Side-chain changes in a minibinder for a sigma-70 region 3 protein

The target is an RNA polymerase sigma-70 region 3 domain-containing protein from Myxococcota.

Target sequence: MSGLRPELAALVEDLVRGTAKGDSITLDAVGEAIGTRAIAPPEIDAMLSAIEARGRRVVSAEGGRGELHLKSVVAAARELRTELGRPPRPDEIAARAGLTTAEVQHALALARIMQR

Starting binder sequence: SLLEKFKGMSKREAIEAIEKLLKSELSSVITSPEMEEHFELLLDAFRIDLDYIFDDDDDDDDDDDEKIKIILEVYNQVYTRFLLHVFYERRQQ

Backbone model:
Amino acid sequence: MSGLRPELAALVEDLVRGTAKGDSITLDAVGEAIGTRAIAPPEIDAMLSAIEARGRRVVSAEGGRGELHLKSVVAAARELRTELGRPPRPDEIAARAGLTTAEVQHALALARIMQR
Amino acid sequence: SLLEKFKGMSKREAIEAIEKLLKSELSSVITSPEMEEHFELLLDAFRIDLDYIFDDDDDDDDDDDEKIKIILEVYNQVYTRFLLHVFYERRQQ
Repeated sequence: MSGLRPELAALVEDLVRGTAKGDSITLDAVGEAIGTRAIAPPEIDAMLSAIEARGRRVVSAEGGRGELHLKSVVAAARELRTELGRPPRPDEIAARAGLTTAEVQHALALARIMQR
Repeated sequence: SLLEKFKGMSKREAIEAIEKLLKSELSSVITSPEMEEHFELLLDAFRIDLDYIFDDDDDDDDDDDEKIKIILEVYNQVYTRFLLHVFYERRQQ
């Protein structure tokens, strides 16, 4: 048994409380709950184990579609930044990478930052 | 606190220093070229996001400490998300 410090155990309780046994909890949800807290590698492992011990499944964020496109998005953005001398817009990245603007935004997780 | 380590730096200096710190802190977890590639990919994505947050040249010489705070929050998310990815992947094997 590895103990979770009470702060992290409370985060697991909060995540579990919003779900039923057999439900999935995304890595994004776990990451949002942790926020900017200092956390060590063994503590991440312990949190995931605690969630699974409560009968929930931990799943990757949103089907993984953004990770499939991420290489293309980053490559296009690097090229465009050099060519333009400024940060490229998402629509410019999309055109270069052969993706839709929505696919670029999902790959970059920009929705979370842009909602601020 | 981490903020005090980087106070007084320019935005560019802080980004470079914080990335170096993250790579140092995660060195024991990055055990394969695939993990390293994924880490670098996440860093590149967050650098693109930082460019949107600090749109254009709003780098006037007041308020650099608030910019450093935002940079730290973004890179702390990289740290946490990378660890989640690593331990998730390990559980799938």

Every structure and effect reported here comes from computational prediction, not measurement.

With D51E and H85K, predicted binding is greatly enhanced, and this variant becomes the incumbent, the design on which further changes are made. In binder helix 3, E51 keeps the aspartate's salt bridge to target R81 and its contact with target P87. In helix 4, K85 pairs with target E67, where histidine had no steady partner. Either the new charge pair or glutamate's longer reach could contribute.

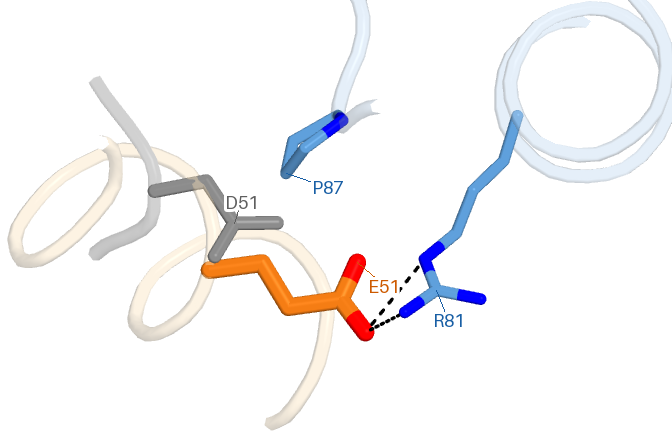
D51E beside target R81 and P87, with the old side chain gray, the new one orange and target residues blue. Only one of the repeated predictions is pictured each time, with dashes for its possible hydrogen bonds; the text follows the consensus of the predictions, so the two can differ.

Once I48F and E73G are made, the binder is expected to grip more loosely than the incumbent. The ring at 48, in helix 3, reaches target P88 and I93 but leaves target V74. Glycine at 73 gives up a salt bridge to target R116 and may also destabilize helix 4.

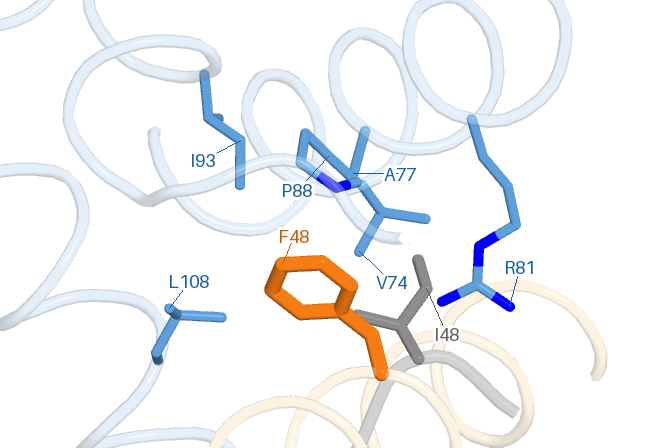
I48F among target V74, A77, P88, I93 and L108.

The variant with E51K and L83I should bind far less tightly than the incumbent. Isoleucine at 83, in helix 4, meets target P41 and I44 as leucine did. The likelier cause is K51, which replaces the salt bridge to target R81 with a close approach of two positive charges.

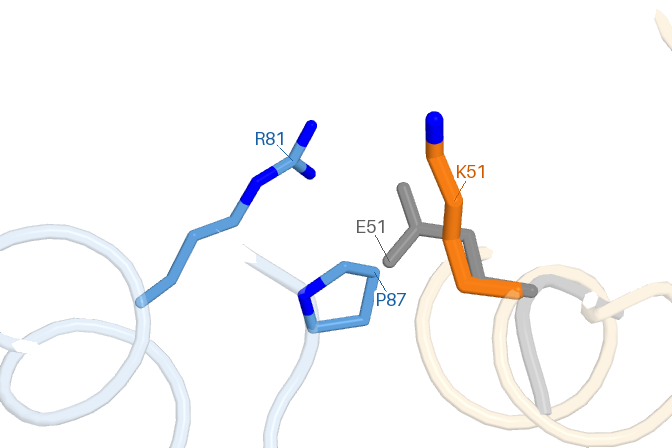
E51K beside target R81 and P87.

Prediction places I53M with N76F far below the incumbent. In helix 4, N76 hydrogen-bonds to the backbone of target T36 and touches target R37 and A38, whereas phenylalanine merely rests against T36. In helix 3, M53 loses the isoleucine's contact with target L110 and only grazes target M114. Either loss could matter.

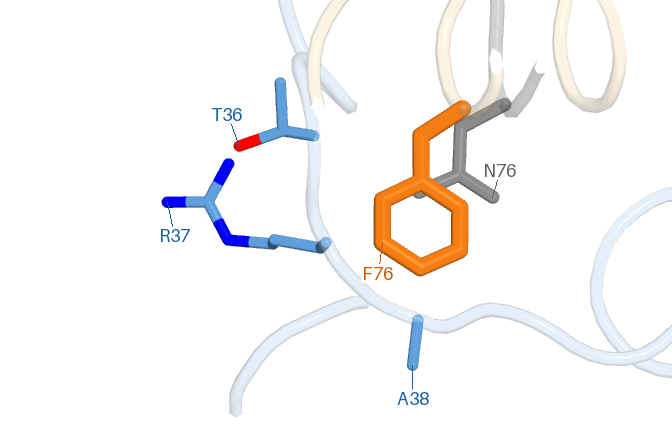
N76F beside target T36, R37 and A38.

With D55G and F87Y, modelled binding is diminished. The binder's loop residue D55 only brushes target P87, and glycine has no lasting contact. In helix 4, tyrosine at 87 meets target P41, I44 and D45 just as phenylalanine does. These contacts do not explain the decline.

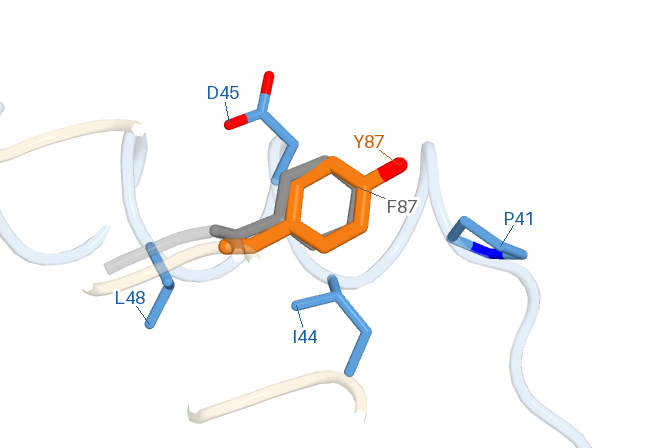
F87Y among target P41, I44, D45 and L48.

Once R81F is made in helix 4, the binder is predicted to hold far more loosely than the incumbent. Its arginine donates a hydrogen bond to the backbone of target A107, while the ring, unable to do so, lies against target G31. Binder I48 also loses target V74 and L108, suggesting that the disturbance spreads to helix 3.

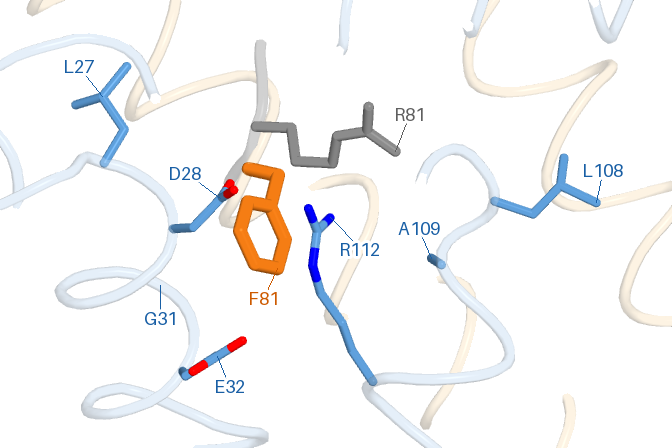
Binder R81F near target D28, G31, L108, A109 and R112.

The variant with E51A and R91K should bind less tightly than the incumbent. Alanine still touches target P87 but cannot pair with target R81. Near the end of helix 4, R91 bridges both target D45 and E52, and lysine, with its smaller charged group, keeps only the bridge to D45. Each change removes a charge pair, so both may contribute.

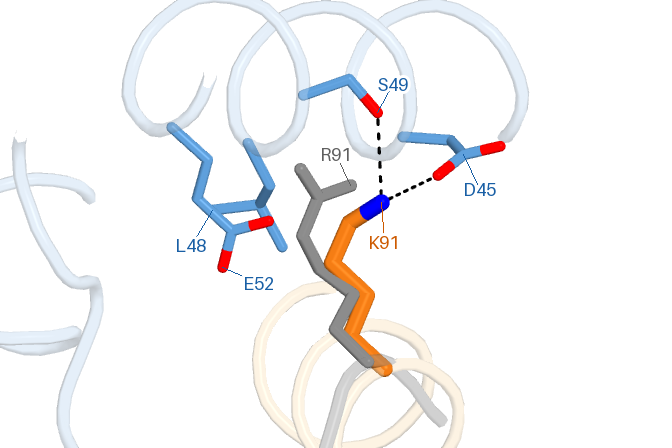
R91K beside target D45, L48, S49 and E52.

The computed ranking puts E51W with R81V below the incumbent. Tryptophan spreads over target A77, R81, P87 and P88 but forms no salt bridge, and valine forfeits the hydrogen bond to target A107. The broader packing apparently fails to repay the lost polar interactions.

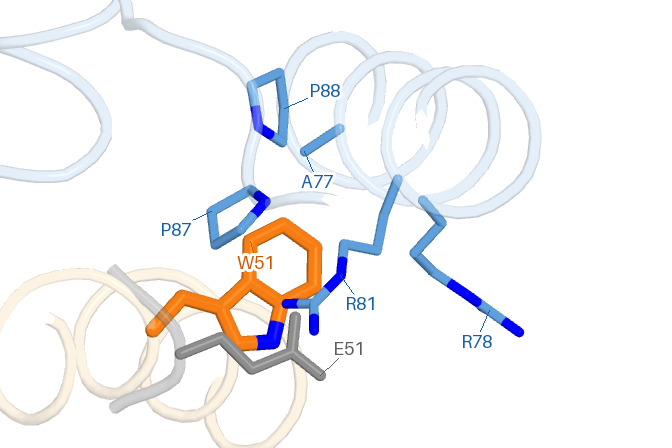
E51W among target A77, R78, R81, P87 and P88.

With Y52I, predicted binding is enhanced, and the change is carried forward. Tyrosine at this helix 3 position rests on target P90, while isoleucine touches both P90 and target L110. Binder I53 also gains target I113, and binder Q77 hydrogen-bonds to the backbone of target A109. The compact, branched side chain may let the surfaces settle together better.

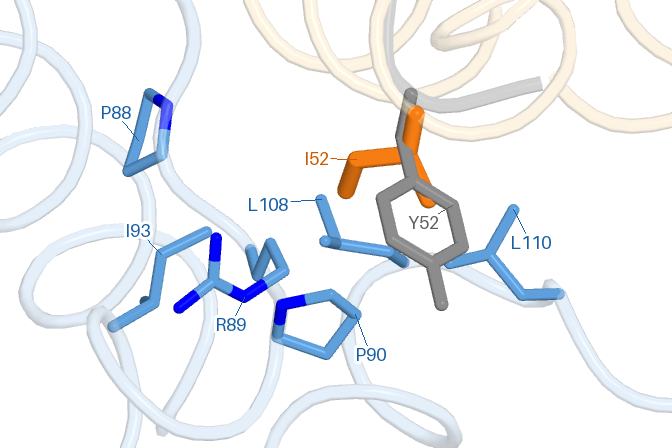
Y52I among target P88, P90, I93, L108 and L110.

Once R81A is made, the binder is expected to grip more loosely than the new incumbent. The hydrogen bond to target A107 disappears, and nearby binder Q77 loses its bond to target A109 and its contact with target I113. This single change suggests that the arginine helps hold helix 4 against this stretch of the target.

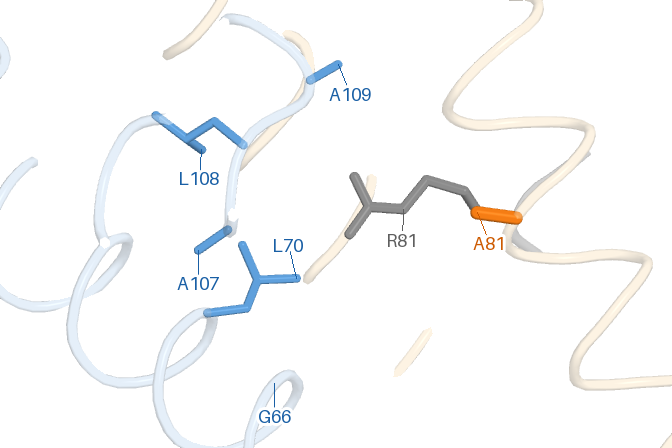
Binder R81A near target A107, L108 and A109.

The variant with F87M and Y88T should bind about as well as the incumbent, which stays in place. Methionine covers the same target residues as the phenylalanine it replaces. Next along helix 4, threonine retains the tyrosine's contacts with target L27, V58 and S60, though not V59. Aromatic rings seem dispensable here.

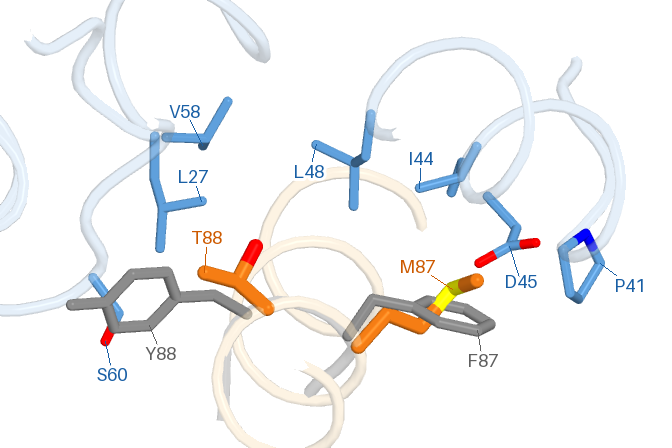
F87M and Y88T among target L27, P41, I44, D45, V58 and S60.

Prediction places E66R with Y79V about level with the incumbent, and neither helix 4 change is kept. Position 66 loses a salt bridge to target R116, and position 79 trades packing against target P41 for a glancing touch on target I39. Both original contacts appear peripheral.

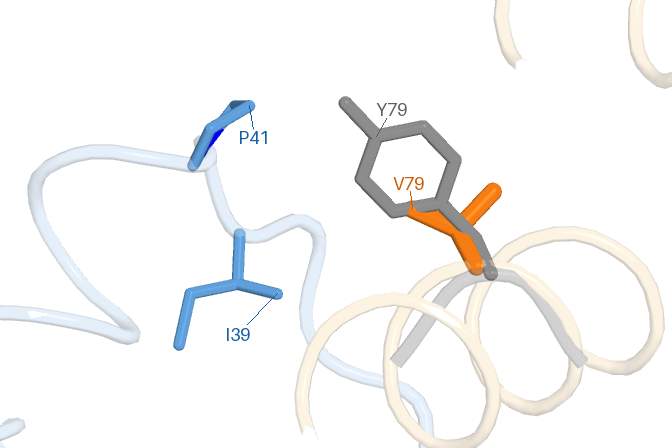
Y79V beside target I39 and P41.

With K23R and R81A, modelled binding is diminished. Position 23, in binder helix 2, has no stable target contact as either residue. Alanine at 81 again removes the bond to target A107, and the outcome resembles that of R81A alone, which probably accounts for it.

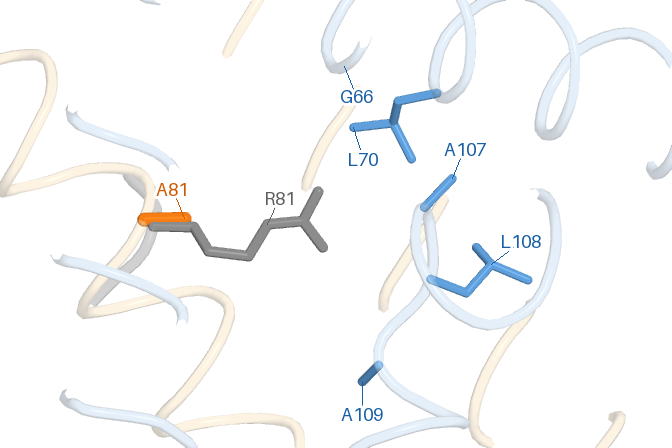
Binder R81A with target G66, L70, A107, L108 and A109.

Once D49E is made, the binder is predicted to grip about as tightly as the incumbent, which is retained. Both acids lie against target L108 and L110, so this helix 3 site seems to tolerate an extra methylene without profiting from it.

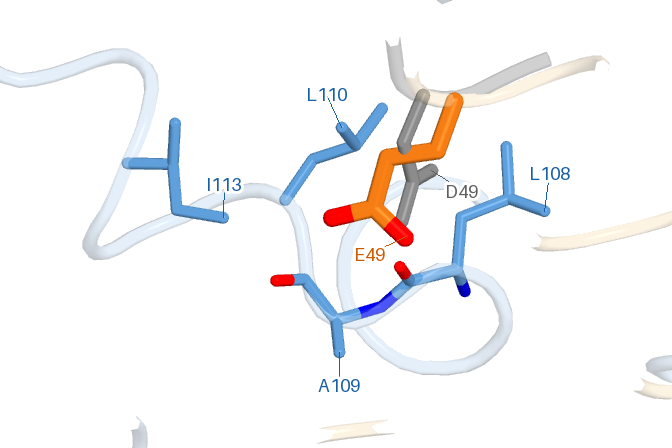
D49E beside target L108, A109, L110 and I113.

The variant with D44R and E66Q should bind far less tightly than the incumbent. In helix 3, D44 touches target V74 and pairs with target R78, and arginine does neither. The binder shifts, and its L41 and I48 lose hydrophobic contacts. Q66 drops the bridge to target R116, but that loss was tolerated in the E66R variant, so charge reversal at 44 is the likelier cause.

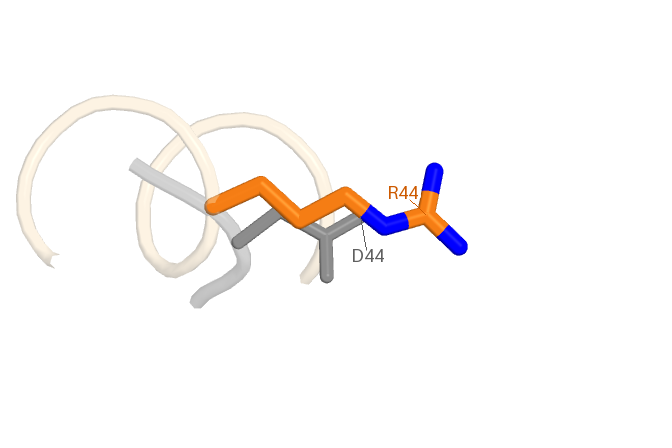
D44R, with the old binder laid onto the new pose and no target residue near enough to draw.

The computed ranking puts D49H with R81A far below the incumbent. Besides the missing bond to target A107, histidine gives up target L110 while bonding to the backbone of target L108, and binder I52 and I53 lose target L110 and I113, respectively. Since R81A alone costs less, histidine appears to add harm, perhaps by unsettling its neighbours.

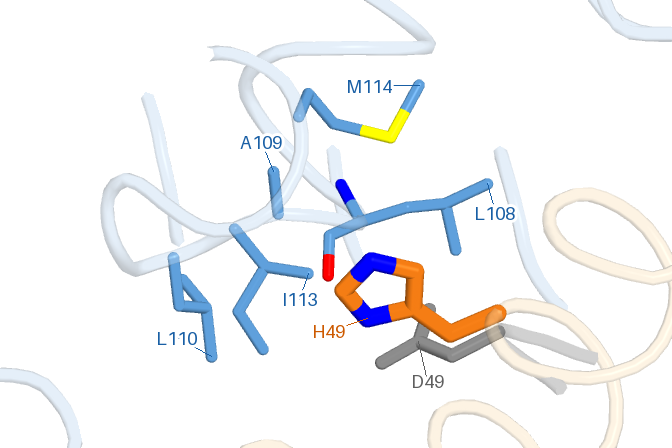
D49H near target L108, A109, L110, I113 and M114.

With L84F and F87Y, predicted binding is greatly diminished. In helix 4, L84 sits among target L27, V30, I44 and L48. Phenylalanine keeps these and adds target I34, while position 87 keeps its partners. Binder N76 and Q77, however, lose contacts along the target loop from T36 to A38. The ring at 84 may prop the helix away, although F87Y also appeared in an earlier unfavorable pair and may share the blame.

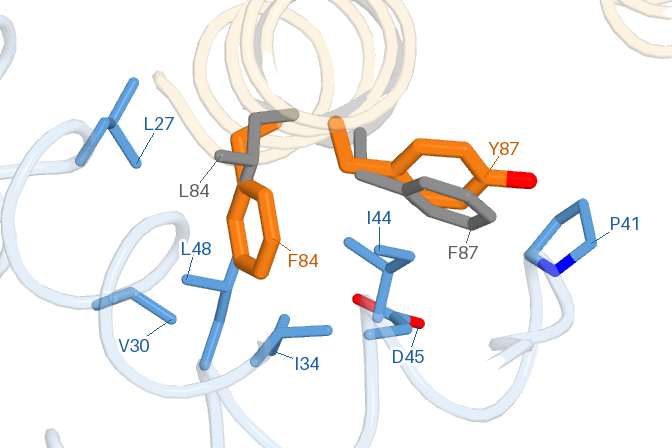
L84F and F87Y among target L27, V30, I34, P41, I44, D45 and L48.

Once V29H and Q77V are made, the binder is expected to grip more tightly than the incumbent, and both changes are kept. Position 29, in helix 2, has no steady target contact before or after. Valine at 77 stays against target T36 and A109, exchanges target I113 for R112, and gives up the backbone bond to A109. Binder D49 now hydrogen-bonds to the backbone of target A109 and L110. This rearrangement plausibly explains the gain, though neither change is tested alone.

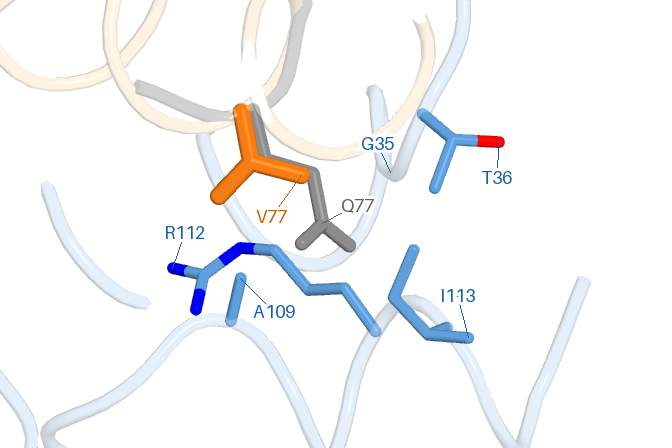
Q77V among target G35, T36, A109, R112 and I113.

The best design overall carries V29H, D51E, Y52I, Q77V and H85K. It is predicted to bind far better than the start, and its interface is modelled with confidence.

Final binder sequence: SLLEKFKGMSKREAIEAIEKLLKSELSSHITSPEMEEHFELLLDAFRIDLEIIFDDDDDDDDDDDEKIKIILEVYNVVYTRFLLKVFYERRQQ

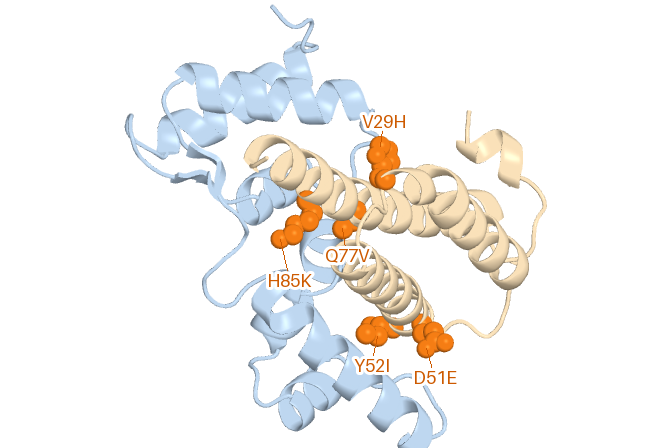
The final complex, with the target pale blue, the binder pale orange and side chains that differ from the start as orange spheres.

The predictions favor a binder that presents two helices with well-fitted hydrophobic side chains and complementary charges. On helix 3, L41 and I48 cover the target surface around V74, and isoleucine suits position 52 better than tyrosine, spanning target P90 and L110. Acids at binder positions 37, 44 and 51 meet target K71, R78 and R81, respectively, and another at 49 lies along target L108 to L110.

On helix 4, the favored design sets L83 and L84 against the hydrophobic patch around target I44, with valine at 77 beside target A109. Binder N76 and R81 bond to the target backbone at T36 and A107, binder K85 pairs with target E67, and binder R91 with target D45 and E52. Of these, the arginine at 81 has the most direct support, from single changes.

Binder positions 66, 79, 87 and 88 tolerate some substitution. The predictions disfavor replacing binder R81 and, on the less certain evidence of paired changes, positive charge at 44 or 51, histidine at 49, and phenylalanine at 48, 76 or 84. A larger side chain that touches more of this target does not necessarily improve predicted binding.